# Side-chain changes at the interface of a nanobody and a response regulator

The surface covered by the nanobody lay on a response regulator. It comprised one face of a helix near the N terminus, the loop leading into it, and a second loop running into a later helix.

Target sequence: MRILLAEDDHHLGTWLSRALEHAGIQVEWVNDGRLADRALQQNDHDALVLDLGLPGLDGHAVLQRLRARDQRLPALILTARDSLEQRVQSLNAGADDFLAKPFELAELEARLQALVRRARGSDHPRLACGPLVYDGARRQFVLHGEPLSLSPREQAVLRVLVQRSGEPFSKQQILDRVFPDDEDVHPEAVEVFVHRLRKRLDGSGVRITTLRGLGYALETGGPA

Starting nanobody: EVQLVESGGGVVQPGGSLRLSCAASGFTFGSLYFSWVRQAPGKGPEWVSSIFMYYNLTMYADSVKGRFTISRDNSKNTLYLQMNSLRPEDTALYYCAKDIPPGTPVSRSSQGTLVTVSS

In silico complex, binder last:
């Protein structure tokens, strides 16, 4: 797990970085909201721990910009003061959780792990791309309200693509997620499953696009 | 200038308990971290526990987690280490250090207090 810690208090930032690293969490620490915004644009973190009272760009503005980029990075807010009103405001701004100072380190760790676990392997989100919906309870895709019969591998590939609709996944990224135990699976197997999925989605309003040099993306028939 | 004086060490049987004290004088606003470090005979320093005073955040080495508790009494300017369920491998010279982030074993700058755990 790799996190961005946006905290301007040097002593707290130092402490948390060392404590979380001791727990096996990689920490990139920034002490300014503009630095946080720049770092978040790299899109290489699993979660954000954000103090609202940052210099430069304040924490609510950082969060606004993150969500405006359609980045669904889990965000946990740290603040020295909370009220029900401030907590509601932060959650409405797009925060996923809130933790008031002073806090227990074990609680911070547990909340971070829960947020990242939820984002990676959701028991809850409605995975959808236009008329294509994944029914987690039945473990099957539905297209235009009708069950979509797929092989286990076809379903696994489509589940990878639907997690970030519109964003590309390389063949290797798909291979690693569908075949996680180092089986001798040739990367061209992904092309076979993509070909089959394209045939099943033909004419549906959902398509798999090849982005040369980047991989495959699942997207709707574009806006007119 | 901060001076640190450790006390409370002694000889105890396995499974026993001790409470170590670290009295600080000249404590300054900038001294936000305190740590307990131990050094067994013939071994290098081993970090035991740390406290971030302002937030009362505590951290423990895996070898002592669940058995040791770090705490502070602000009115006495004193740091404590409550040691329960002591084992022979806890035998060491224990000392405290200021301004040391968690997980950092440092060389002793004080006399420390000796803890011996034996049957």
């Amino acid at each position: 797990m790799r996190i961005l810690l946006a905290e301007d208090d040097h002593h707290l930032g130092t402490w948390l970085s060392r404590a979380l690293e001791h727990a096996g969490i990689q920490v990139e620490w920034v002490n300014d909201g503009r630095l946080a915004d720049r770092a978040l644009q790299q899109n290489d973190h699993d979660a954000l721990v954000l103090d609202l009272g940052l210099p430069g760009l304040d924490g609510h503005a950082v969060l606004q910009r993150l969500r405006a980029r359609d980045q669904r990075l889990p965000a946990l807010i740290l603040t020295a003061r909370d009220s029900l009103e401030q907590r509601v405001q932060s959650l409405n701004a797009g925060a996923d959780d809130f933790l008031a100072k002073p806090f227990e380190l074990a609680e911070l760790e547990a909340r971070l792990q829960a947020l990242v676990r939820r984002a990676r392997g959701s028991d809850h989100p409605r995975l959808a791309c236009g008329p294509l919906v994944y029914d987690g309870a039945r473990r099957q895709f539905v297209l235009h309200g009708e069950p979509l019969s797929l092989s286990p591998r076809e379903q696994a590939v489509l589940r990878v693509l639907v997690q970030r609709s519109g964003e590309p996944f390389s063949k290797q990224q798909i291979l690693d997620r569908v075949f996680p135990d180092d089986e001798d699976v040739h990367p061209e197997a992904v092309e076979v499953f993509v070909h089959r999925l394209r045939k099943r989605l033909d004419g549906s309003g959902v398509r798999i696009t090849t982005l040369r040099g980047l991989g495959y993306a699942l997207e709707t028939g574009g806006p007119a | 200038e901060v001076q640190l004086v450790e006390s409370g060490g002694g000889v105890v049987q396995p499974g026993g308990s001790l409470r170590l004290s670290c009295a600080a004088s000249g404590f300054t606003f900038g001294s936000l971290y305190f740590s307990w470090v131990r050094q067994a005979p013939g071994k290098g320093p081993e970090w035991v526990s740390s406290i971030f005073m302002y937030y009362n955040l505590t951290m423990y080495a895996d070898s002592v987690k669940g058995r040791f508790t770090i705490s502070r009494d602000n009115s006495k300017n004193t740091l404590y280490l409550q040691m329960n369920s002591l084992r022979p491998e806890d035998t060491a010279l224990y000392y405290c250090a200021k301004d040391i982030p968690p997980g950092t074993p440092v060389s002793r700058s004080s006399q420390g207090t000796l803890v011996t755990v034996s049957s």

Both chains were numbered sequentially, without an antibody numbering scheme. The target helix presented His11, Leu12, Trp15, Arg18, Ala19 and His22, preceded by Asp9, and the second segment ran from Lys101 to Leu105. All structures and judgements of binding were predicted, and none was measured. Each trial was built on, and compared with, the best design so far, termed the parent.

## Trial 1: p.Ser50Tyr/p.Tyr55Asn/p.Leu57Ile

This variant scored below the parent and had no reliable pose. In the parent's second complementarity-determining region (CDR2), Ser50 grazed target Trp15, Tyr55 lay against target Leu12, Lys101 and Pro102, and Leu57 met target Trp15, Phe103 and Glu104. Removing one ring may have cost packing while adding another caused crowding.

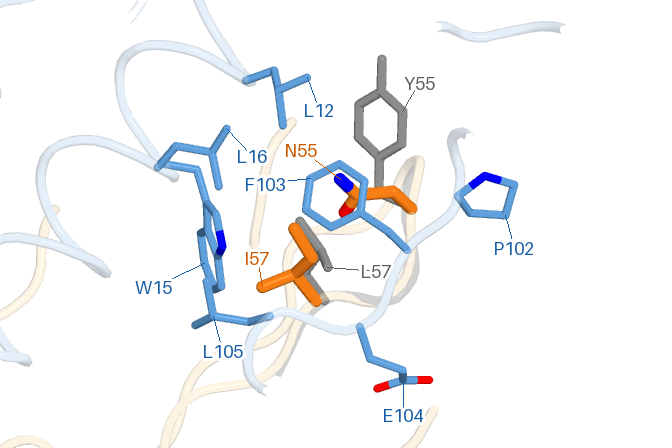
Changes p.Leu57Ile/p.Tyr55Asn laid onto the parent's pose, with old side chains gray, new ones orange, and target residues, including Leu12, Trp15 and Phe103, blue. In every panel, a dashed line is a polar contact in that particular model; the description keeps to bonds found in a majority of the models.

## Trial 2: p.Tyr33Leu/p.Pro102Val

The pair gave a poorer predicted binder that could not be placed with confidence. Tyr33 in CDR1 had contacted target His11 and Trp15 and hydrogen-bonded to the His11 backbone. Binder Pro102 in CDR3 had rested on Trp15, its backbone bonding to target Arg18. Both rings plausibly fitted the flat indole better than branched side chains did.

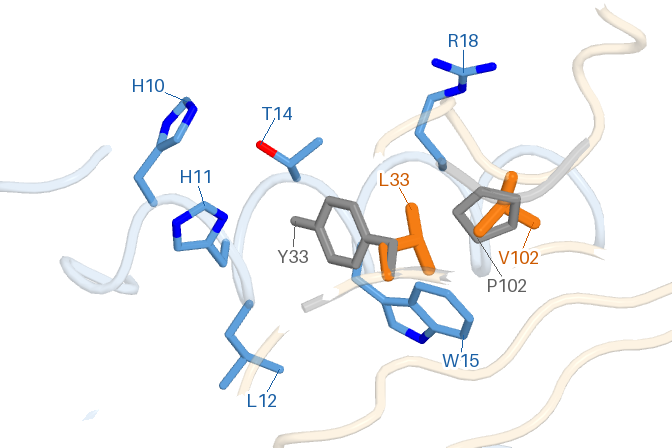
Changes p.Pro102Val/p.Tyr33Leu laid onto the parent's pose near target His11, Trp15 and Arg18.

## Trial 3: p.Leu32Ser/p.Ile100Val

These changes scored far above the parent and were carried forward. Ser32 gave up the contact that Leu32 had made with target His11, while position 100 in CDR3 had no stable contact before or after. Binder Trp47, Met59 and Pro102 gained packing against target His22, Leu105 and Ala19, respectively, although the hydrogen bonds of binder Tyr33 and Pro102 disappeared. The smaller side chains may have let the binder settle differently, but neither change could be credited alone.

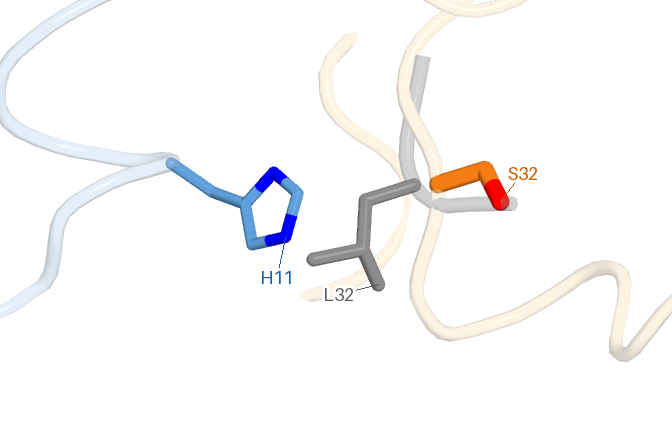
Change p.Leu32Ser beside target His11.

## Trial 4: p.Phe52His/p.Asn56Gly

The variant scored far below the new parent, with no dependable pose. In CDR2, Phe52 had nestled against target His11, Leu12 and Trp15, whereas Asn56 had made no lasting contact. A polar imidazole was probably a poor substitute for a phenyl ring on this largely nonpolar patch.

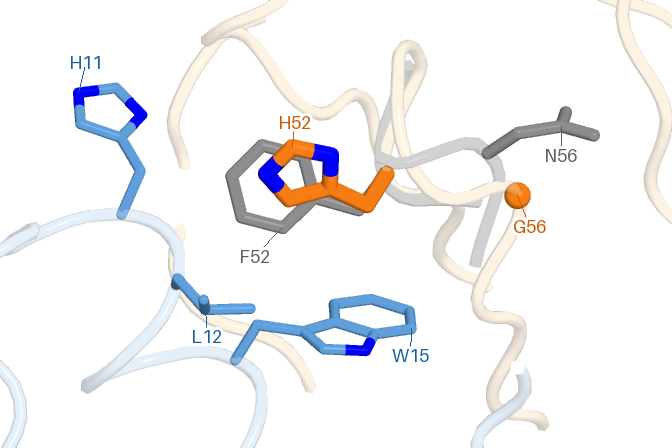
Changes p.Phe52His/p.Asn56Gly with target His11, Leu12 and Trp15.

## Trial 5: p.Tyr33Ala/p.Asn56Gly

A much poorer predicted binder resulted, and its placement was uncertain. Tyr33 had covered target His11 and Trp15, which the lone methyl group of alanine was unlikely to manage. The accompanying glycine prevented a firm attribution.

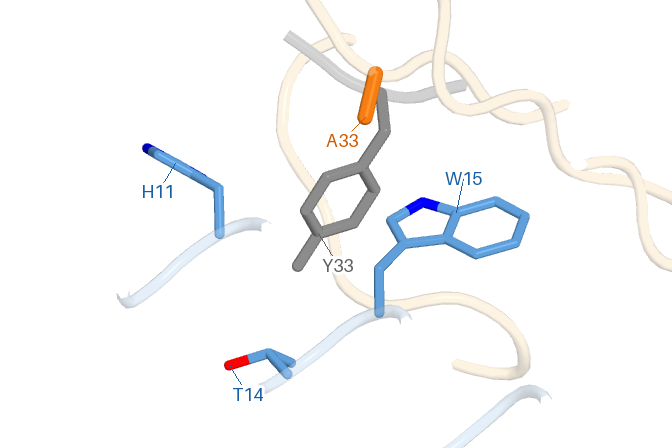
Change p.Tyr33Ala near target His11, Thr14 and Trp15.

## Trial 6: p.Ile51Thr/p.Tyr55Phe/p.Leu57Phe

This combination scored far below the parent and yielded no convincing complex. In this parent, Tyr55 hydrogen-bonded to target Asp9, which phenylalanine could not do without a hydroxyl. A ring at binder position 57 may also have crowded target Trp15 and Phe103. Ile51 had only brushed Trp15.

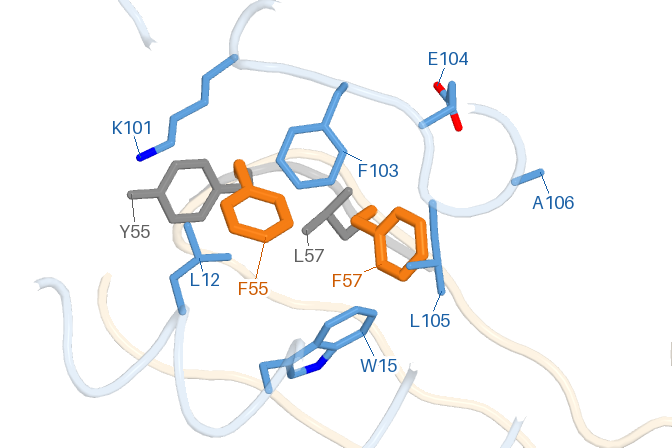
Changes p.Leu57Phe/p.Tyr55Phe laid onto the parent's pose near target Leu12, Trp15, Lys101 and Phe103.

## Trial 7: p.Phe52Leu/p.Leu57Ile

The two changes made a far poorer predicted binder, without a reliable pose. Both preserved hydrophobicity at positions that had touched target Trp15, suggesting that shape also mattered. Leucine may have been unable to span target His11, Leu12 and Trp15 as Phe52 had.

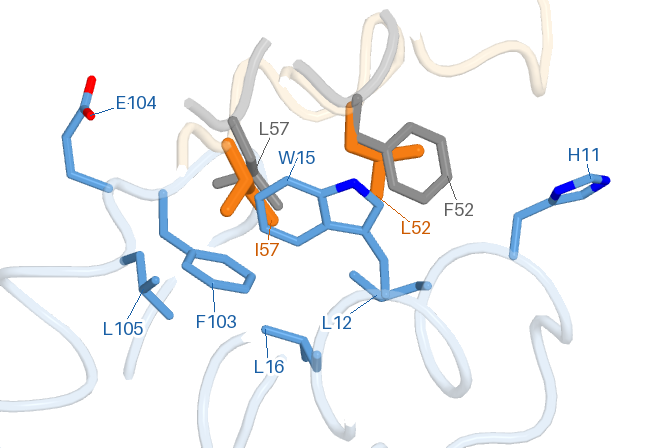
Changes p.Leu57Ile/p.Phe52Leu with target His11, Leu12, Trp15 and Phe103.

## Trial 8: p.Phe52Leu/p.Tyr55Phe/p.Leu57Ile

This variant also scored far below the parent, and its position remained unresolved. It repeated the preceding pair and removed the Tyr55 hydroxyl that had bonded to target Asp9. A more hydrophobic ring at that position evidently offered no rescue.

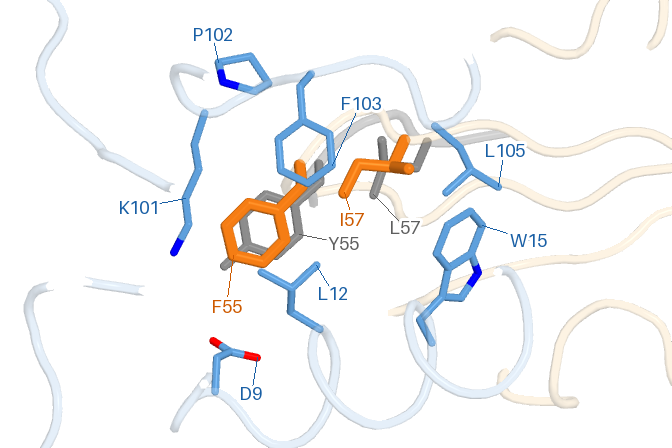
Changes p.Tyr55Phe/p.Leu57Ile with target Asp9, Leu12, Trp15 and Lys101.

## Trial 9: p.Tyr33Ile/p.Ser50Thr/p.Leu57Tyr

Predicted binding was much poorer, and no trustworthy pose emerged. All three original residues had bordered target Trp15, Ser50 only lightly. Losing the ring at binder position 33 while adding bulk at 50 and 57 probably disturbed the fit around the indole.

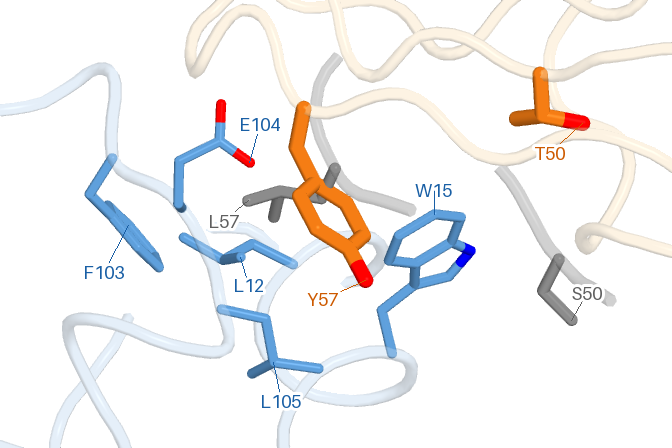
Changes p.Leu57Tyr/p.Ser50Thr near target Trp15, Phe103 and Glu104.

## Trial 10: p.Ser31Asn/p.Asn56Gly/p.Leu57Ile

This variant scored far above the parent and replaced it. Asn31 in CDR1 reached target His11, where serine had made no stable contact. Gly56 now brushed target Pro102 and Phe103, and Ile57 kept target Trp15 and Phe103 but released Glu104. Binder Thr58 gained backbone-to-backbone hydrogen bonds with target Phe103 and Leu105, and binder Tyr60 met Glu104. In exchange, Tyr33 left target His11, and binder Tyr55 and Thr104 lost their bonds to target Asp9 and Arg18.

Flexible glycine beside strand-favoring isoleucine may have let CDR2 pair with the target backbone. Each had appeared in poorer variants, so they may have needed each other or Asn31, or been masked by other changes.

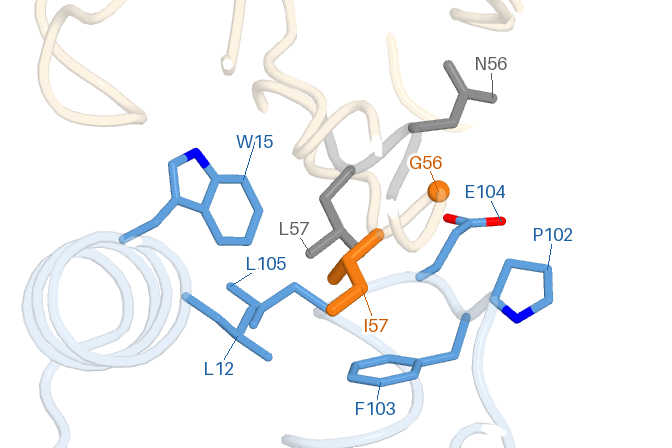
Changes p.Leu57Ile/p.Asn56Gly beside target Trp15 and Pro102 to Leu105.

## Trial 11: p.Asn31Gln/p.Ile51Phe/p.Phe52Val

The result was a far poorer predicted binder than the new parent, with a shifted pose. Gln31 lost target His11, Phe51 made no stable contact, and Val52 retained only Trp15 of the partners of Phe52. Binder Ser50 and Met59 moved onto Trp15 as Ile57 left it, and contacts from Trp47 to target His22 and Met59 to target Ala19 disappeared. Valine was probably too short to preserve the original seating.

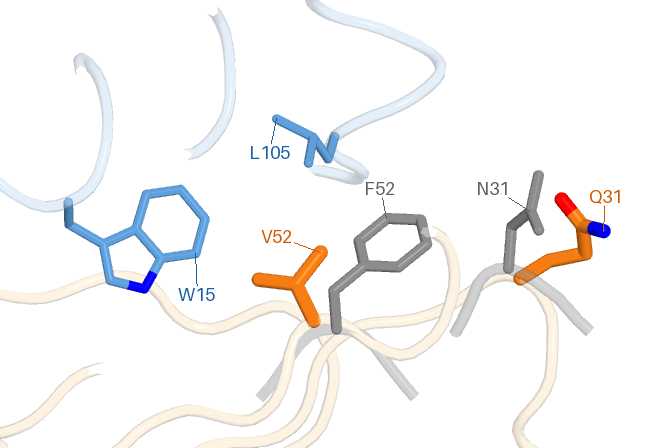
Changes p.Phe52Val/p.Asn31Gln near target Trp15 and Leu105, with the parent laid onto the new pose.

## Trial 12: p.Phe52Lys/p.Pro102Gln/p.Gly103Arg

These changes scored far below the parent and left no credible pose. Binder Pro102 had lain against target Trp15, Arg18 and Ala19, and Gly103 had skimmed target His22. Charge in place of Phe52 and a polar replacement for proline likely weakened packing, while target Arg18 may have repelled the new arginine.

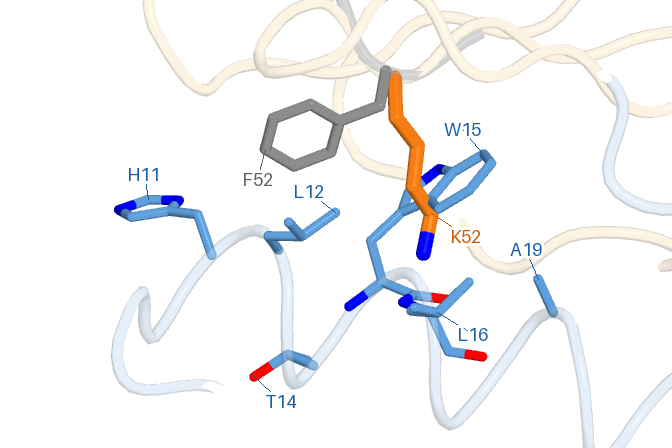
Change p.Phe52Lys laid onto the parent's pose near target His11, Leu12 and Trp15.

## Trial 13: p.Asn31Arg/p.Thr58Ser

The pair scored about level with the parent and was not retained. Arg31 kept target His11 and added a salt bridge to target Asp9, while binder Met59 gained target Trp15. Ser58 preserved the backbone bonds to target Phe103 and Leu105, which therefore did not require threonine's methyl group. The added contacts brought no evident net benefit, perhaps because water competes for surface charges.

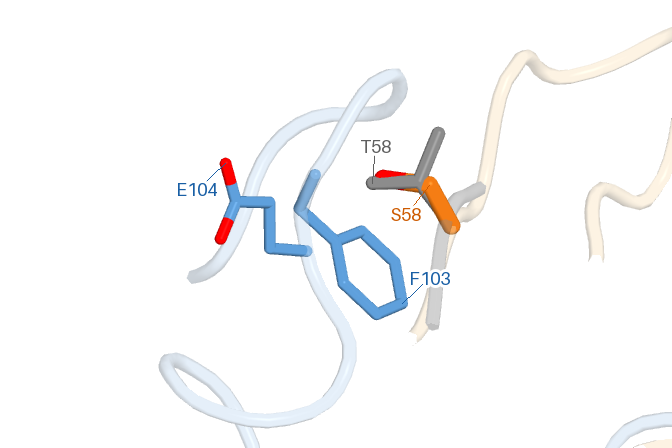
Change p.Thr58Ser beside target Phe103 and Glu104.

## Trial 14: p.Tyr33Phe/p.Phe52Leu/p.Tyr54Ser

This was a much poorer predicted binder, with no secure placement. Tyr33 had touched target Trp15, whereas Tyr54 in CDR2 had no persistent contact. Losing the Phe52 ring from target His11, Leu12 and Trp15 was again a plausible cause, though not an isolated one.

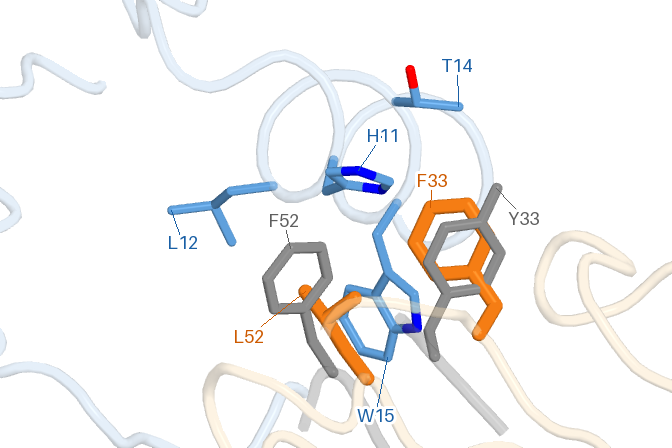
Changes p.Phe52Leu/p.Tyr33Phe with target His11, Leu12 and Trp15.

## Trial 15: p.Tyr33Phe/p.Ser50Val/p.Pro102Trp

The variant scored far below the parent and could not be positioned reliably. Tryptophan may have been too large for the space binder Pro102 occupied against target Trp15, Arg18 and Ala19. The other changes each removed a hydroxyl from a residue bordering Trp15 and could also have contributed.

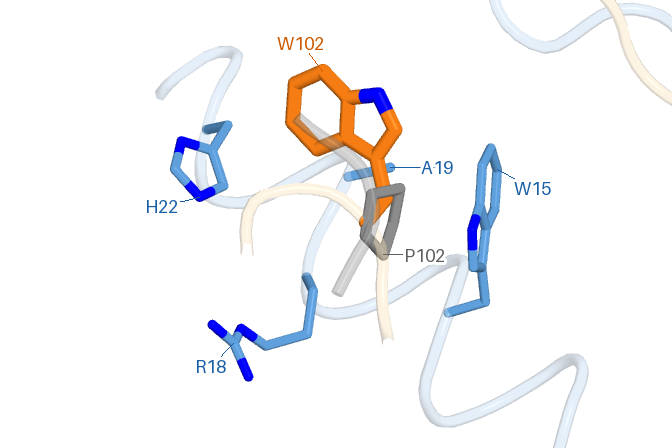
Change p.Pro102Trp with target Trp15, Arg18, Ala19 and His22.

## Trial 16: p.Ile57Leu/p.Thr58Gln

Together these gave a far poorer predicted binder. Leu57 added contacts with target Glu104 and Leu105, but Gln58 lost the backbone bonds and merely grazed target Trp15 and Leu105. Binder Asn31, Met59 and Tyr60 lost target His11, Leu105 and Glu104, respectively. Gains elsewhere, including the restored bond from binder Thr104 to target Arg18, did not compensate, suggesting that backbone pairing mattered more.

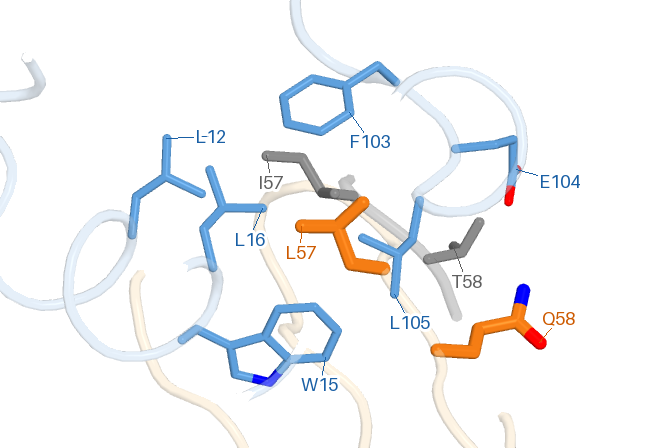
Changes p.Ile57Leu/p.Thr58Gln beside target Trp15, Phe103, Glu104 and Leu105.

## Trial 17: p.Phe52His/p.Tyr55Gly

This pair scored far below the parent and lacked a dependable pose. Phe52 and Tyr55 had both covered target Leu12, with Tyr55 also lying along target Lys101. Making one ring polar and deleting the other probably removed much of that packing.

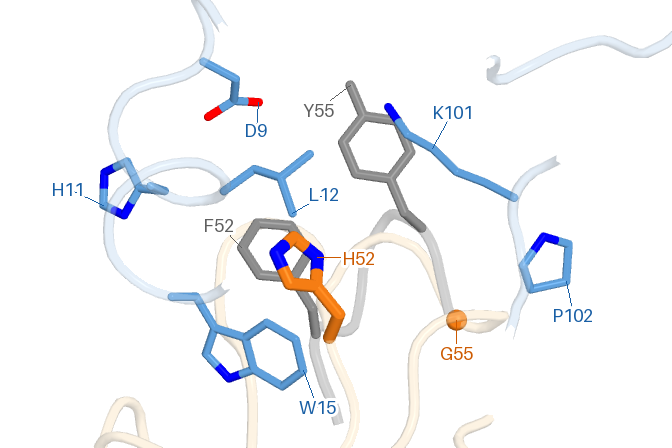
Changes p.Phe52His/p.Tyr55Gly laid onto the parent's pose near target His11, Leu12, Trp15 and Lys101.

## The design carrying p.Ser31Asn/p.Leu32Ser/p.Asn56Gly/p.Leu57Ile/p.Ile100Val

The best design combined the changes of trials 3 and 10. It scored far above the starting nanobody, and its interface was predicted with confidence.

Final sequence: EVQLVESGGGVVQPGGSLRLSCAASGFTFGNSYFSWVRQAPGKGPEWVSSIFMYYGITMYADSVKGRFTISRDNSKNTLYLQMNSLRPEDTALYYCAKDVPPGTPVSRSSQGTLVTVSS

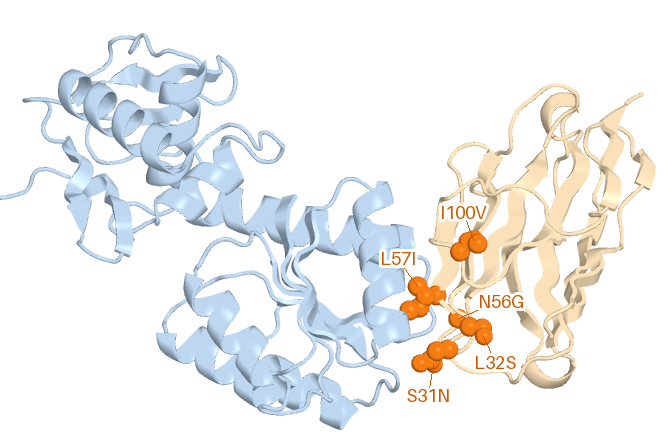
The final complex, with the target pale blue, the binder pale orange, and side chains that differ from the start as orange spheres.

The predictions favored a binder that surrounded target Trp15 with aromatic Tyr33 and Phe52, branched Ile57 and compact Pro102. Around this core, Asn31 met target His11, the Tyr55 ring covered target Leu12 and Lys101, and Tyr60 met target Glu104. Hydrophobic Trp47 and Met59 lay against target His22, with Met59 also reaching target Ala19 and Leu105. The predictions further favored backbone pairing with target Phe103 and Leu105, seen with Gly56, Ile57 and either threonine or serine at binder position 58, as well as the smaller pair Ser32 and Val100.

They disfavored every variant that replaced binder Tyr33, Phe52, Tyr55 or Pro102, enlarged Ser50, or placed a ring at 57 or glutamine at 58. Because no change was tried alone, these preferences remained inferences from combinations.